The starting design was a 115-residue nanobody modelled against a helical face of a bacterial 2-on-2 hemoglobin. None of the binders here was made or tested, so structures and binding effects alike are predictions.

Target: MPLGEAEVFDALGPGGFGPLVAAFYRRVRADDLLGPMYPPGEWAQAEWRLRAFLDQRFGGPMAYSERRGHPRLRMRHAPFAIGEPERDRWLALMAAAMEEVAVSDAVTEVVAPFFLMVAEGMRNR

Starting nanobody: QLQLVESGGGLVQAGGSMRLSCAASRNVRLDLMGWHRQAPGKQRELVAKIIIRFIEYADSVKGRFTISRDNTKNTVYLQMNSLKVEDTAVYYCAATDIDISKDYWGQGTQVTVSS

Predicted starting complex, target first:
Amino acid sequence: MPLGEAEVFDALGPGGFGPLVAAFYRRVRADDLLGPMYPPGEWAQAEWRLRAFLDQRFGGPMAYSERRGHPRLRMRHAPFAIGEPERDRWLALMAAAMEEVAVSDAVTEVVAPFFLMVAEGMRNR
Amino acid sequence: QLQLVESGGGLVQAGGSMRLSCAASRNVRLDLMGWHRQAPGKQRELVAKIIIRFIEYADSVKGRFTISRDNTKNTVYLQMNSLKVEDTAVYYCAATDIDISKDYWGQGTQVTVSS
């Protein structure tokens, strides 16, 4: 019986996407390819933004819809070439994070196509 | 340091099915695993890739081919259904160790689809 997208937040249990996104960014911060793409003082903001976005997208709180006034974030990534190796690294780090927090098969079936789309959407090469 | 051995290829009639296996010499659960193929006179092309639960297929094989993995046997599979003559190629198993950005390739196995 497949989950609907609006059911994913509750299916993840306490904290929603928080634990997953924390495990993901711990790996990104340490990664030799993706880590350098982030300003050193912005890790907490990146983590909050992704967690809030995913929570809202998949049936959780609407905190992301509130404006934060940070229109320049996409410019930080514009100088970097993001091609298939970077896309694949992003997916590999996300997959490892999903394994660490034991995301269920039912949730994985719903979120995996979305993560593929997100990773592909980051490419500029 | 990582060895990949393909098996399961051969001759099959169009419309038939075949399963390829790729045995790895170590655990590859966190590696990017994939199948590629090269038809006569063509460049090698991606057929399917898998990173744990993320799976991607070439458009030409979607709905007909399925990649899967059995981590207890360090083996990756390619189930090929509804085979067409244009699927004739040498099929290669590939692995990428993401941590060191190193690619590993098997020797290849021939798949021939007769009409």

Residues are numbered sequentially along each chain, not by an antibody scheme. The binder's CDR2 loop supplied most of the interface, with Ile51, Ile52 and Phe54 covering a nonpolar patch around target Leu91 and Ala95. Nearby, binder Lys49, Arg53 and Glu56 paired with opposite charges. CDR1 added Arg29 and Leu32, while Ile98 and Ser101 of CDR3 met target Arg89.

Each round made substitutions in the baseline, the best binder up to that point.

## Round 1: Arg29→Asp and Arg53→His

Binder Arg29 formed a salt bridge with target Glu99, while Arg53 paired with target Asp105 and rested on Thr108. Substituting aspartate and histidine was predicted to weaken binding greatly. No reliable pose emerged. Aspartate might have repelled Glu99, but the two effects could not be separated.

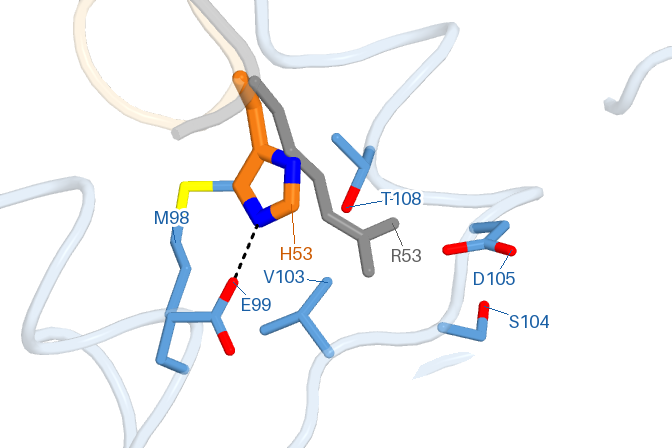
Arg53→His near target Asp105 and Thr108, with the old side chain gray, the new one orange and target residues blue. Throughout, dashed lines are the polar contacts of just the one model drawn; only those that persist from model to model count as bonds in the text.

## Round 2: Arg53→Ile and Ile98→Leu

Isoleucine replaced Arg53, the partner of target Asp105. Leucine replaced Ile98, which lay against target Arg89 and Ala92. The pair left predicted binding about the same and was not kept. Ile53 touched target Ala95 and Met98, perhaps offsetting the lost salt bridge, while Leu98 retained only a backbone hydrogen bond to Arg89.

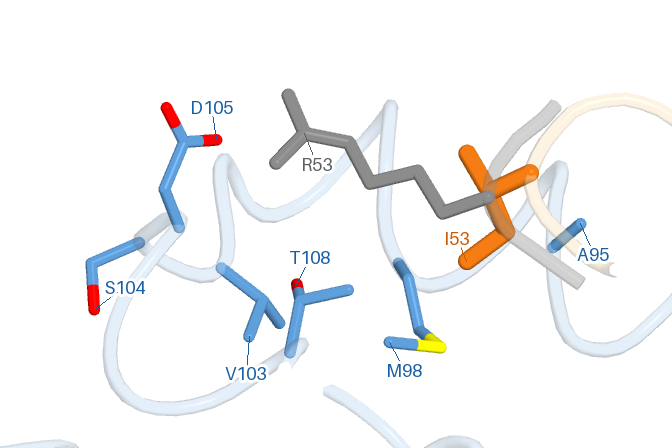
Arg53→Ile among target Ala95, Met98 and Asp105.

## Round 3: Lys49→Ser and Arg53→Lys

Binder Lys49 bridged target Glu84 and Asp88, close to the positive Arg87, and binder Arg53 reached target Asp105. Compared with the baseline, serine and lysine produced far looser predicted binding. The complex could not be modelled with confidence. Removing the charge at position 49 was a plausible cause, though not an isolated one.

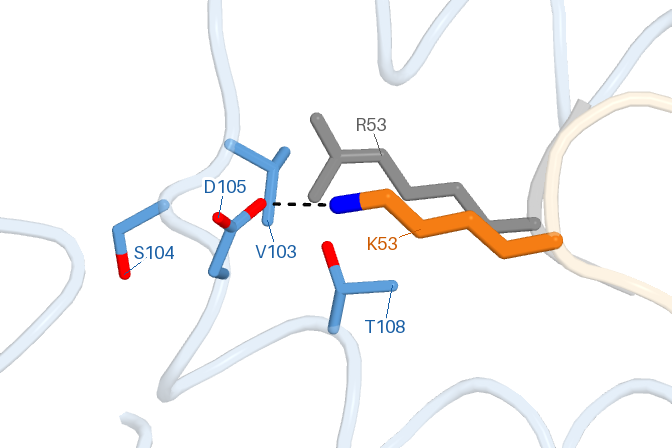
Arg53→Lys beside target Asp105 and Thr108.

## Round 4: Ile51→Met and Phe54→Leu

Binder Ile51 touched target Leu91 and Ala92, and Phe54 spread across target Leu91, Ala95, Ala112, Phe115 and Leu116. The change to methionine and leucine badly hurt predicted binding. With no dependable structure to inspect, a poorer fit to the nonpolar patch remained only a guess.

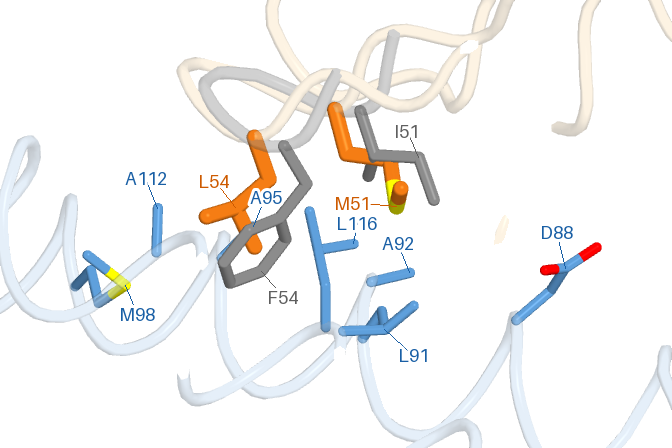
Ile51→Met and Phe54→Leu near target Leu91, Ala95 and Leu116.

## Round 5: Ser101→Arg

Binder Ser101 was hydrogen-bonded to target Arg89. In the computational screen, arginine here was predicted to strengthen binding, and it joined the baseline. The contacts did not explain the gain: the hydrogen bond disappeared, and the new positive charge sat near Arg89, where repulsion would be expected.

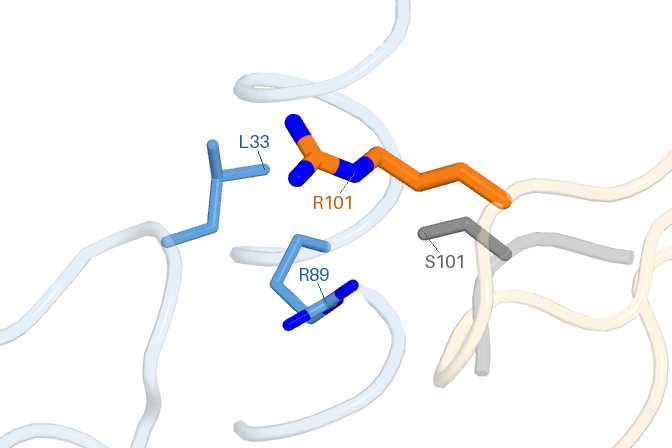
Ser101→Arg beside target Leu33 and Arg89.

## Round 6: Arg53→His and Asp99→Glu

Binder Arg53 now hydrogen-bonded to target Thr108 and the Val103 backbone, besides pairing with Asp105. In CDR3, Asp99 only grazed target Arg89. Histidine and glutamate together weakened predicted binding.

His53 merely leaned on Thr108, and binder Glu99 found no lasting partner. Binder Ile51 also left target Leu91, and Glu56 neared the target's like-charged Glu120. Histidine, shorter and mostly neutral, probably could not replace arginine's polar contacts.

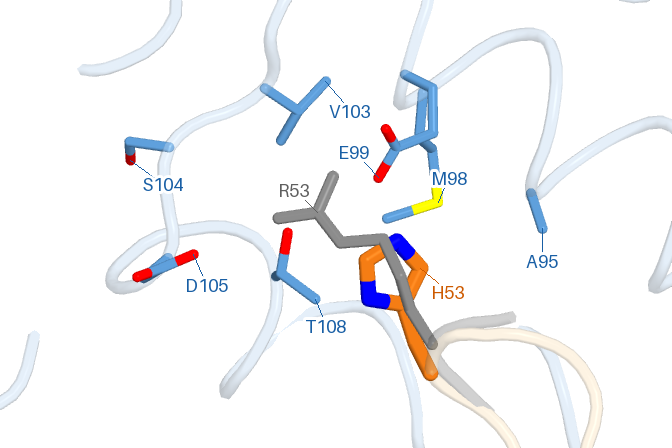
Arg53→His near target Val103, Asp105 and Thr108.

## Round 7: Ile52→Gln and Ile98→Leu

Binder Ile52 rested on target Ala95, and Ile98 on target Arg89 and Ala92. Against the baseline, glutamine and leucine gave tighter predicted binding, and both were carried forward.

Gln52 stayed on Ala95, and Leu98 kept just the backbone bond to Arg89. Binder Ile51 lost target Leu91, while Glu56 left target Leu116 and approached Glu120. None of this accounted for the improvement, and neither substitution could be credited alone.

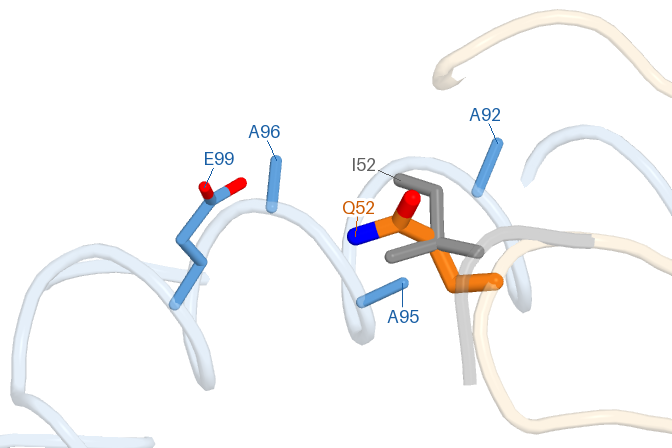
Ile52→Gln beside target Ala92, Ala95 and Glu99.

## Round 8: Glu56→Asp

Binder Glu56 made a salt bridge with target Arg87 but also lay near Glu120. Shortening it to aspartate hurt predicted binding. Asp56 kept the bridge and escaped the like charge, so the contacts offered no clear explanation. Possibly the shorter side chain reached Arg87 with poorer geometry.

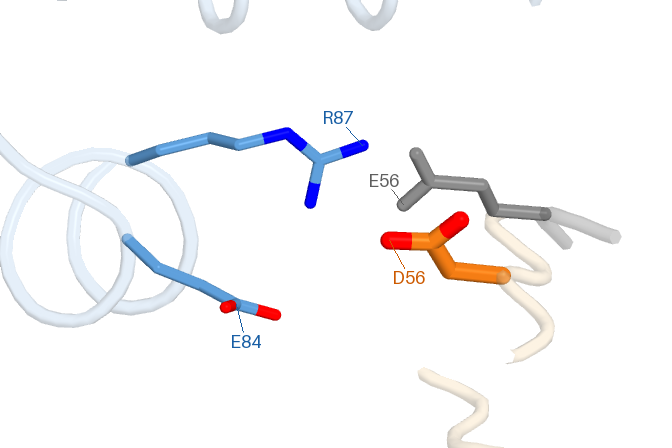
Glu56→Asp near target Glu84 and Arg87.

## Round 9: Ile51→Tyr

In this baseline, binder Ile51 sat against target Asp88 and Ala92. Tyrosine in its place was predicted to weaken binding severely. No trustworthy pose resulted, perhaps because a large ring could not fit so close to the target helix.

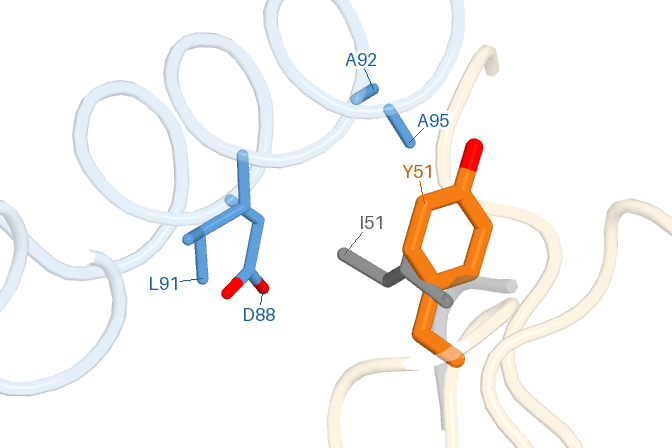
Ile51→Tyr beside target Asp88, Leu91 and Ala92.

## Round 10: Ile51→Asn

The same isoleucine, facing target Asp88 and Ala92, became asparagine. This strengthened predicted binding and set a new baseline.

Asn51 only brushed target Leu91, Ala92 and Ala95, but its neighbours rearranged. Gln52 reached target Glu99, and Glu56 cleared target Glu120. Arg53 traded its salt bridge to target Asp105 and packing against Thr108 for contact with Ala95 and a hydrogen bond to the Met98 backbone. A compact polar residue may have let the loop settle more comfortably.

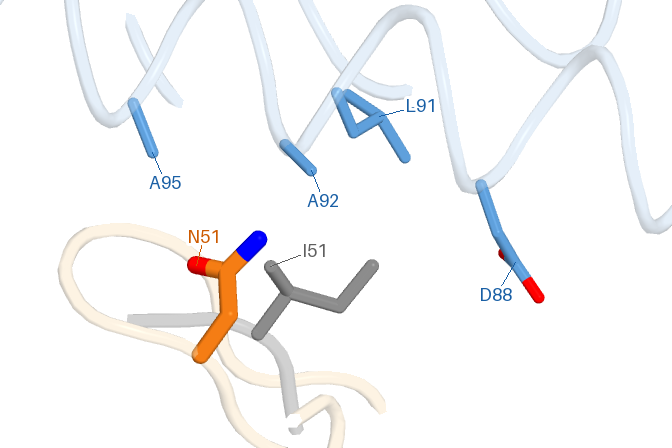
Ile51→Asn among target Asp88, Leu91, Ala92 and Ala95.

## Round 11: Leu32→Ala and Leu98→Ile

Binder Leu32 pressed against target Asp88, and Leu98 made its backbone bond to target Arg89. Relative to the baseline, alanine and isoleucine produced much looser predicted binding.

Ala32 held no stable contact, and Ile98 touched Arg89 without the hydrogen bond. Gln52 also lost target Glu99, and Phe54 lost target Met98. Alanine may have been too small, though this round alone could not assign the blame.

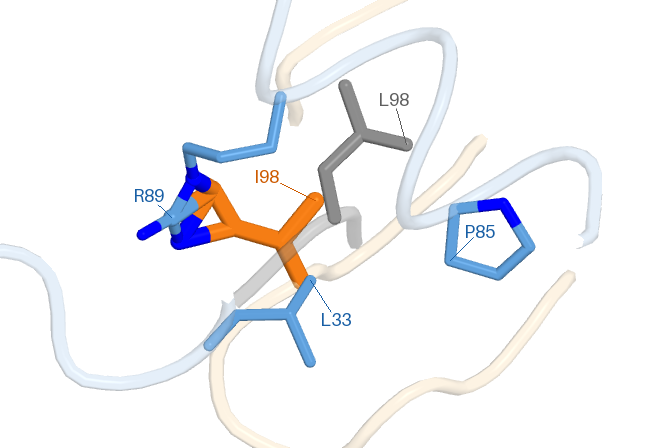
Leu98→Ile near target Pro85 and Arg89, with the old binder overlaid on the new pose.

## Round 12: Lys49→Asn and Arg53→Trp

Binder Lys49 still bridged target Glu84 and Asp88. Arg53 now paired with target Glu99 and hydrogen-bonded to Thr108 and the backbones of Met98 and Val103. The change to asparagine and tryptophan sharply hurt predicted binding, leaving the binder's placement uncertain. Both substitutions removed a positive charge facing acidic partners, and either could have been responsible.

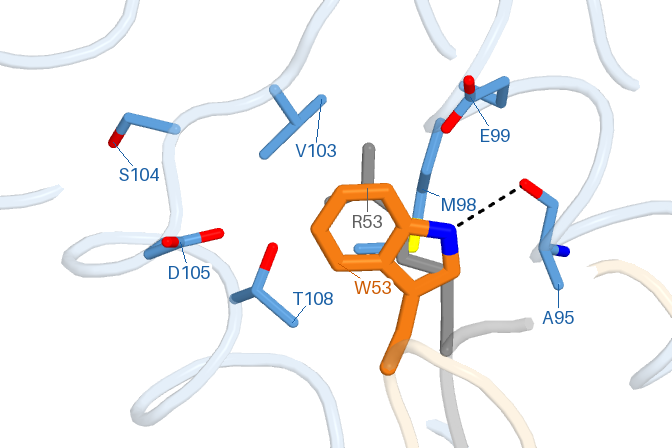
Arg53→Trp among target Met98, Glu99, Val103 and Thr108.

## Round 13: Leu98→Ile

Binder Leu98, linked to target Arg89 by a backbone hydrogen bond, was changed on its own. Isoleucine was predicted to leave binding essentially unchanged, so leucine stayed. Ile98 kept the bond and added packing against target Arg89 and Ala92, apparently to little benefit. That pointed to Ala32 as the main problem in round 11.

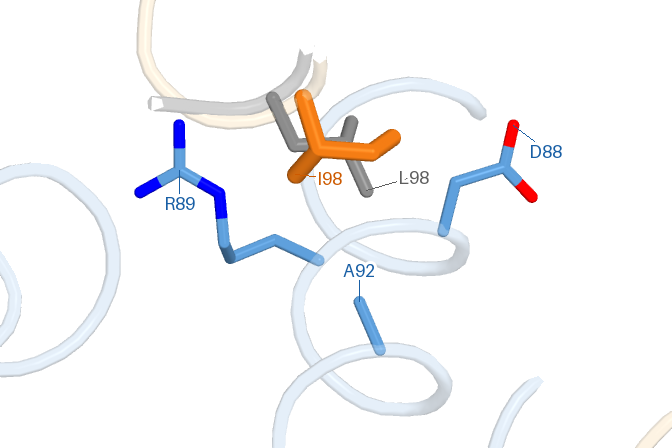
Leu98→Ile beside target Asp88, Arg89 and Ala92.

## Round 14: Phe54→Leu and Leu98→Ile

Binder Phe54 nestled among target Leu91, Met94, Ala95, Met98, Ala112, Phe115 and Leu116, while Leu98 bonded to target Arg89. Substituting leucine and isoleucine, respectively, weakened predicted binding.

Leu54 reached only Leu91, Met98 and Ala112, and Ile98 kept its bond while leaning on Arg89. Asn51 gained a hydrogen bond to the target's Leu91 backbone, but Arg101 lost a salt bridge it had by then formed with target Asp32. Since Ile98 alone had been neutral, the missing aromatic ring was the likely cause.

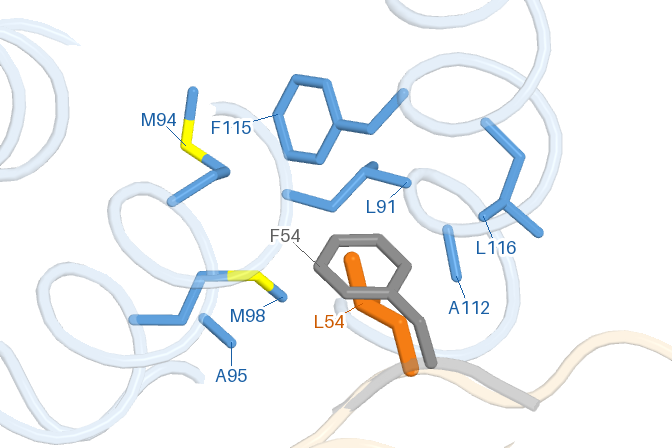
Phe54→Leu among target Leu91, Met98, Ala112 and Phe115.

## Round 15: Lys49→His

Histidine replaced binder Lys49, the partner of target Glu84 and Asp88. Compared with the baseline, it gave far looser predicted binding and no convincing pose. This single substitution supported what rounds 3 and 12 had suggested: the acidic pair probably needed lysine's reach and positive charge, despite target Arg87 nearby.

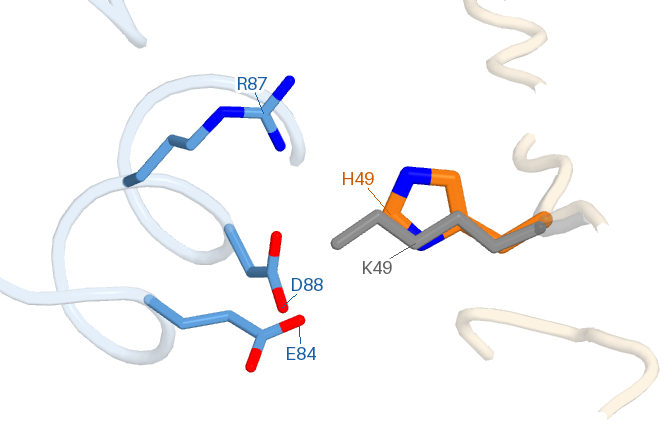
Lys49→His near target Glu84, Arg87 and Asp88.

## Round 16: Leu32→Ala

Binder Leu32, resting on target Asp88, was trimmed to alanine. The change greatly hurt predicted binding. Ala32 scarcely reached Asp88, and contacts shifted elsewhere: Leu98 settled onto target Asp88 and Arg89, Gln52 left target Glu99, and Arg53 gave up target Ala95 and its Met98 hydrogen bond while packing against Thr108. Bulk at position 32 seemed to brace the interface.

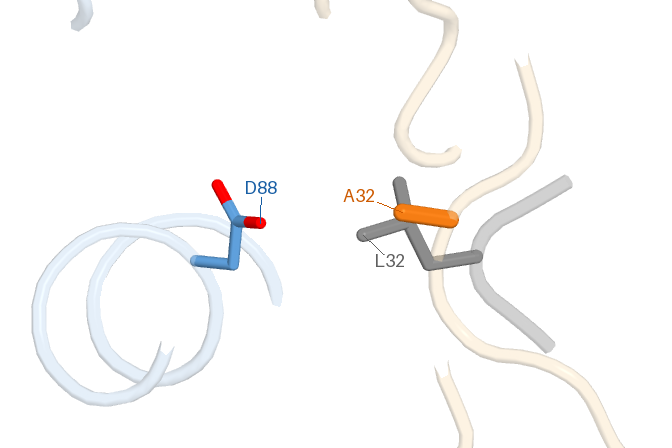
Leu32→Ala beside target Asp88.

## Round 17: Leu32→Ile and Leu98→Gln

Binder Leu32 touched target Asp88, and Leu98 held the backbone bond to target Arg89. Isoleucine and glutamine together were predicted to strengthen binding, and both entered the baseline.

Each preserved its predecessor's contact. In CDR2, Asn51 gained a hydrogen bond to the target's Asp88 backbone and packed against Ala92. Gln52 left target Glu99 and bonded to the Ala92 backbone, while Arg53 lost target Ala95 and its Met98 hydrogen bond. The new backbone bonds may have driven the gain, but neither substitution was tried alone.

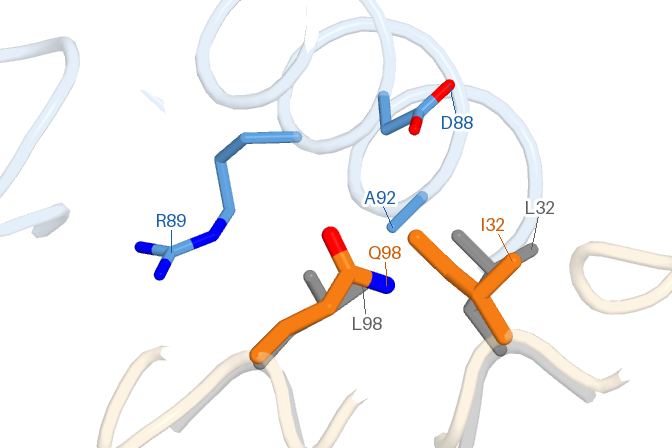
Leu32→Ile and Leu98→Gln near target Asp88, Arg89 and Ala92.

## Round 18: Arg29→Lys and Asn51→Ile

Binder Arg29 paired with target Glu99, while Asn51 bonded to the target's Asp88 backbone and touched Ala92. Lysine and isoleucine weakened predicted binding by a wide margin.

Lys29 kept the salt bridge. Ile51 lay against target Asp88, Leu91 and Ala92 without the hydrogen bond, and Glu56 lost target Leu116. Together with round 10, this implicated position 51, although lysine could have contributed.

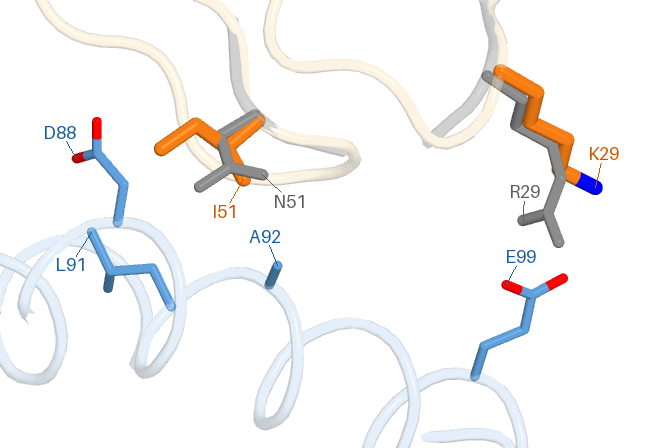
Arg29→Lys and Asn51→Ile near target Asp88, Ala92 and Glu99.

## Round 19: Arg101→Trp

Binder Arg101 formed a salt bridge with Asp32 in a target loop, while remaining near target Arg89. Against the baseline, tryptophan produced far looser predicted binding.

Trp101 lay on target Arg89 and Ala92, with the bridge gone. Binder Gln52 and Arg53 regained earlier contacts, but Ile32 lost target Asp88, and Asn51 lost both its backbone bond and its packing. The bulky, uncharged ring probably shifted the binder as well as removing a useful charge.

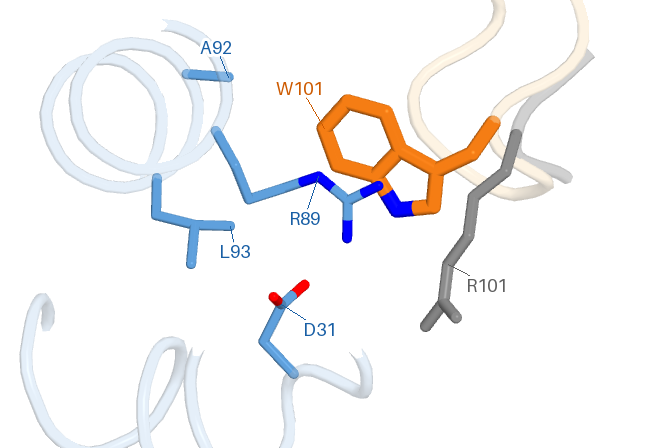
Arg101→Trp near target Arg89 and Ala92, with the old binder overlaid on the new pose.

## What the predictions favored

The best design came from round 17 and was predicted to bind far better than the start, with a confidently modelled interface. It carried Leu32→Ile, Ile51→Asn, Ile52→Gln, Ile98→Gln and Ser101→Arg.

Final nanobody: QLQLVESGGGLVQAGGSMRLSCAASRNVRLDIMGWHRQAPGKQRELVAKINQRFIEYADSVKGRFTISRDNTKNTVYLQMNSLKVEDTAVYYCAATDQDIRKDYWGQGTQVTVSS

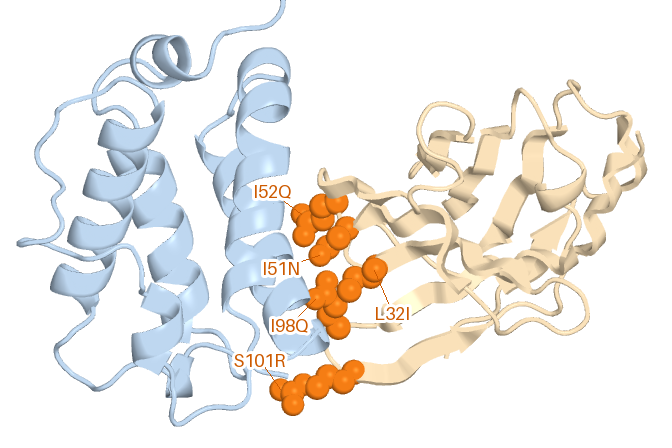
The final complex, with the target pale blue, the binder pale orange and side chains that differ from the start as orange spheres.

The predictions favored an aromatic anchor with well-placed charges around it. Binder Phe54 covered the target's nonpolar patch around Leu91 and Phe115. Lys49 met target Glu84 and Asp88, Glu56 reached target Arg87, and Arg101 paired with target Asp32. Arg29 and Arg53 also stayed, though neither was changed alone, and isoleucine at 53 was tolerated in one pairing.

Close to the target helix, the models preferred a bulky aliphatic residue at binder position 32 and a compact, hydrogen-bonding asparagine at 51. Glutamines at 52 and 98 each arrived in a favorable pair, and position 98 seemed to depend more on its backbone bond than on side-chain packing. The changes to avoid, by these predictions, were removing the charge at 49, shrinking the side chain at 32, 54 or 56, and placing a large aromatic ring at 51 or 101.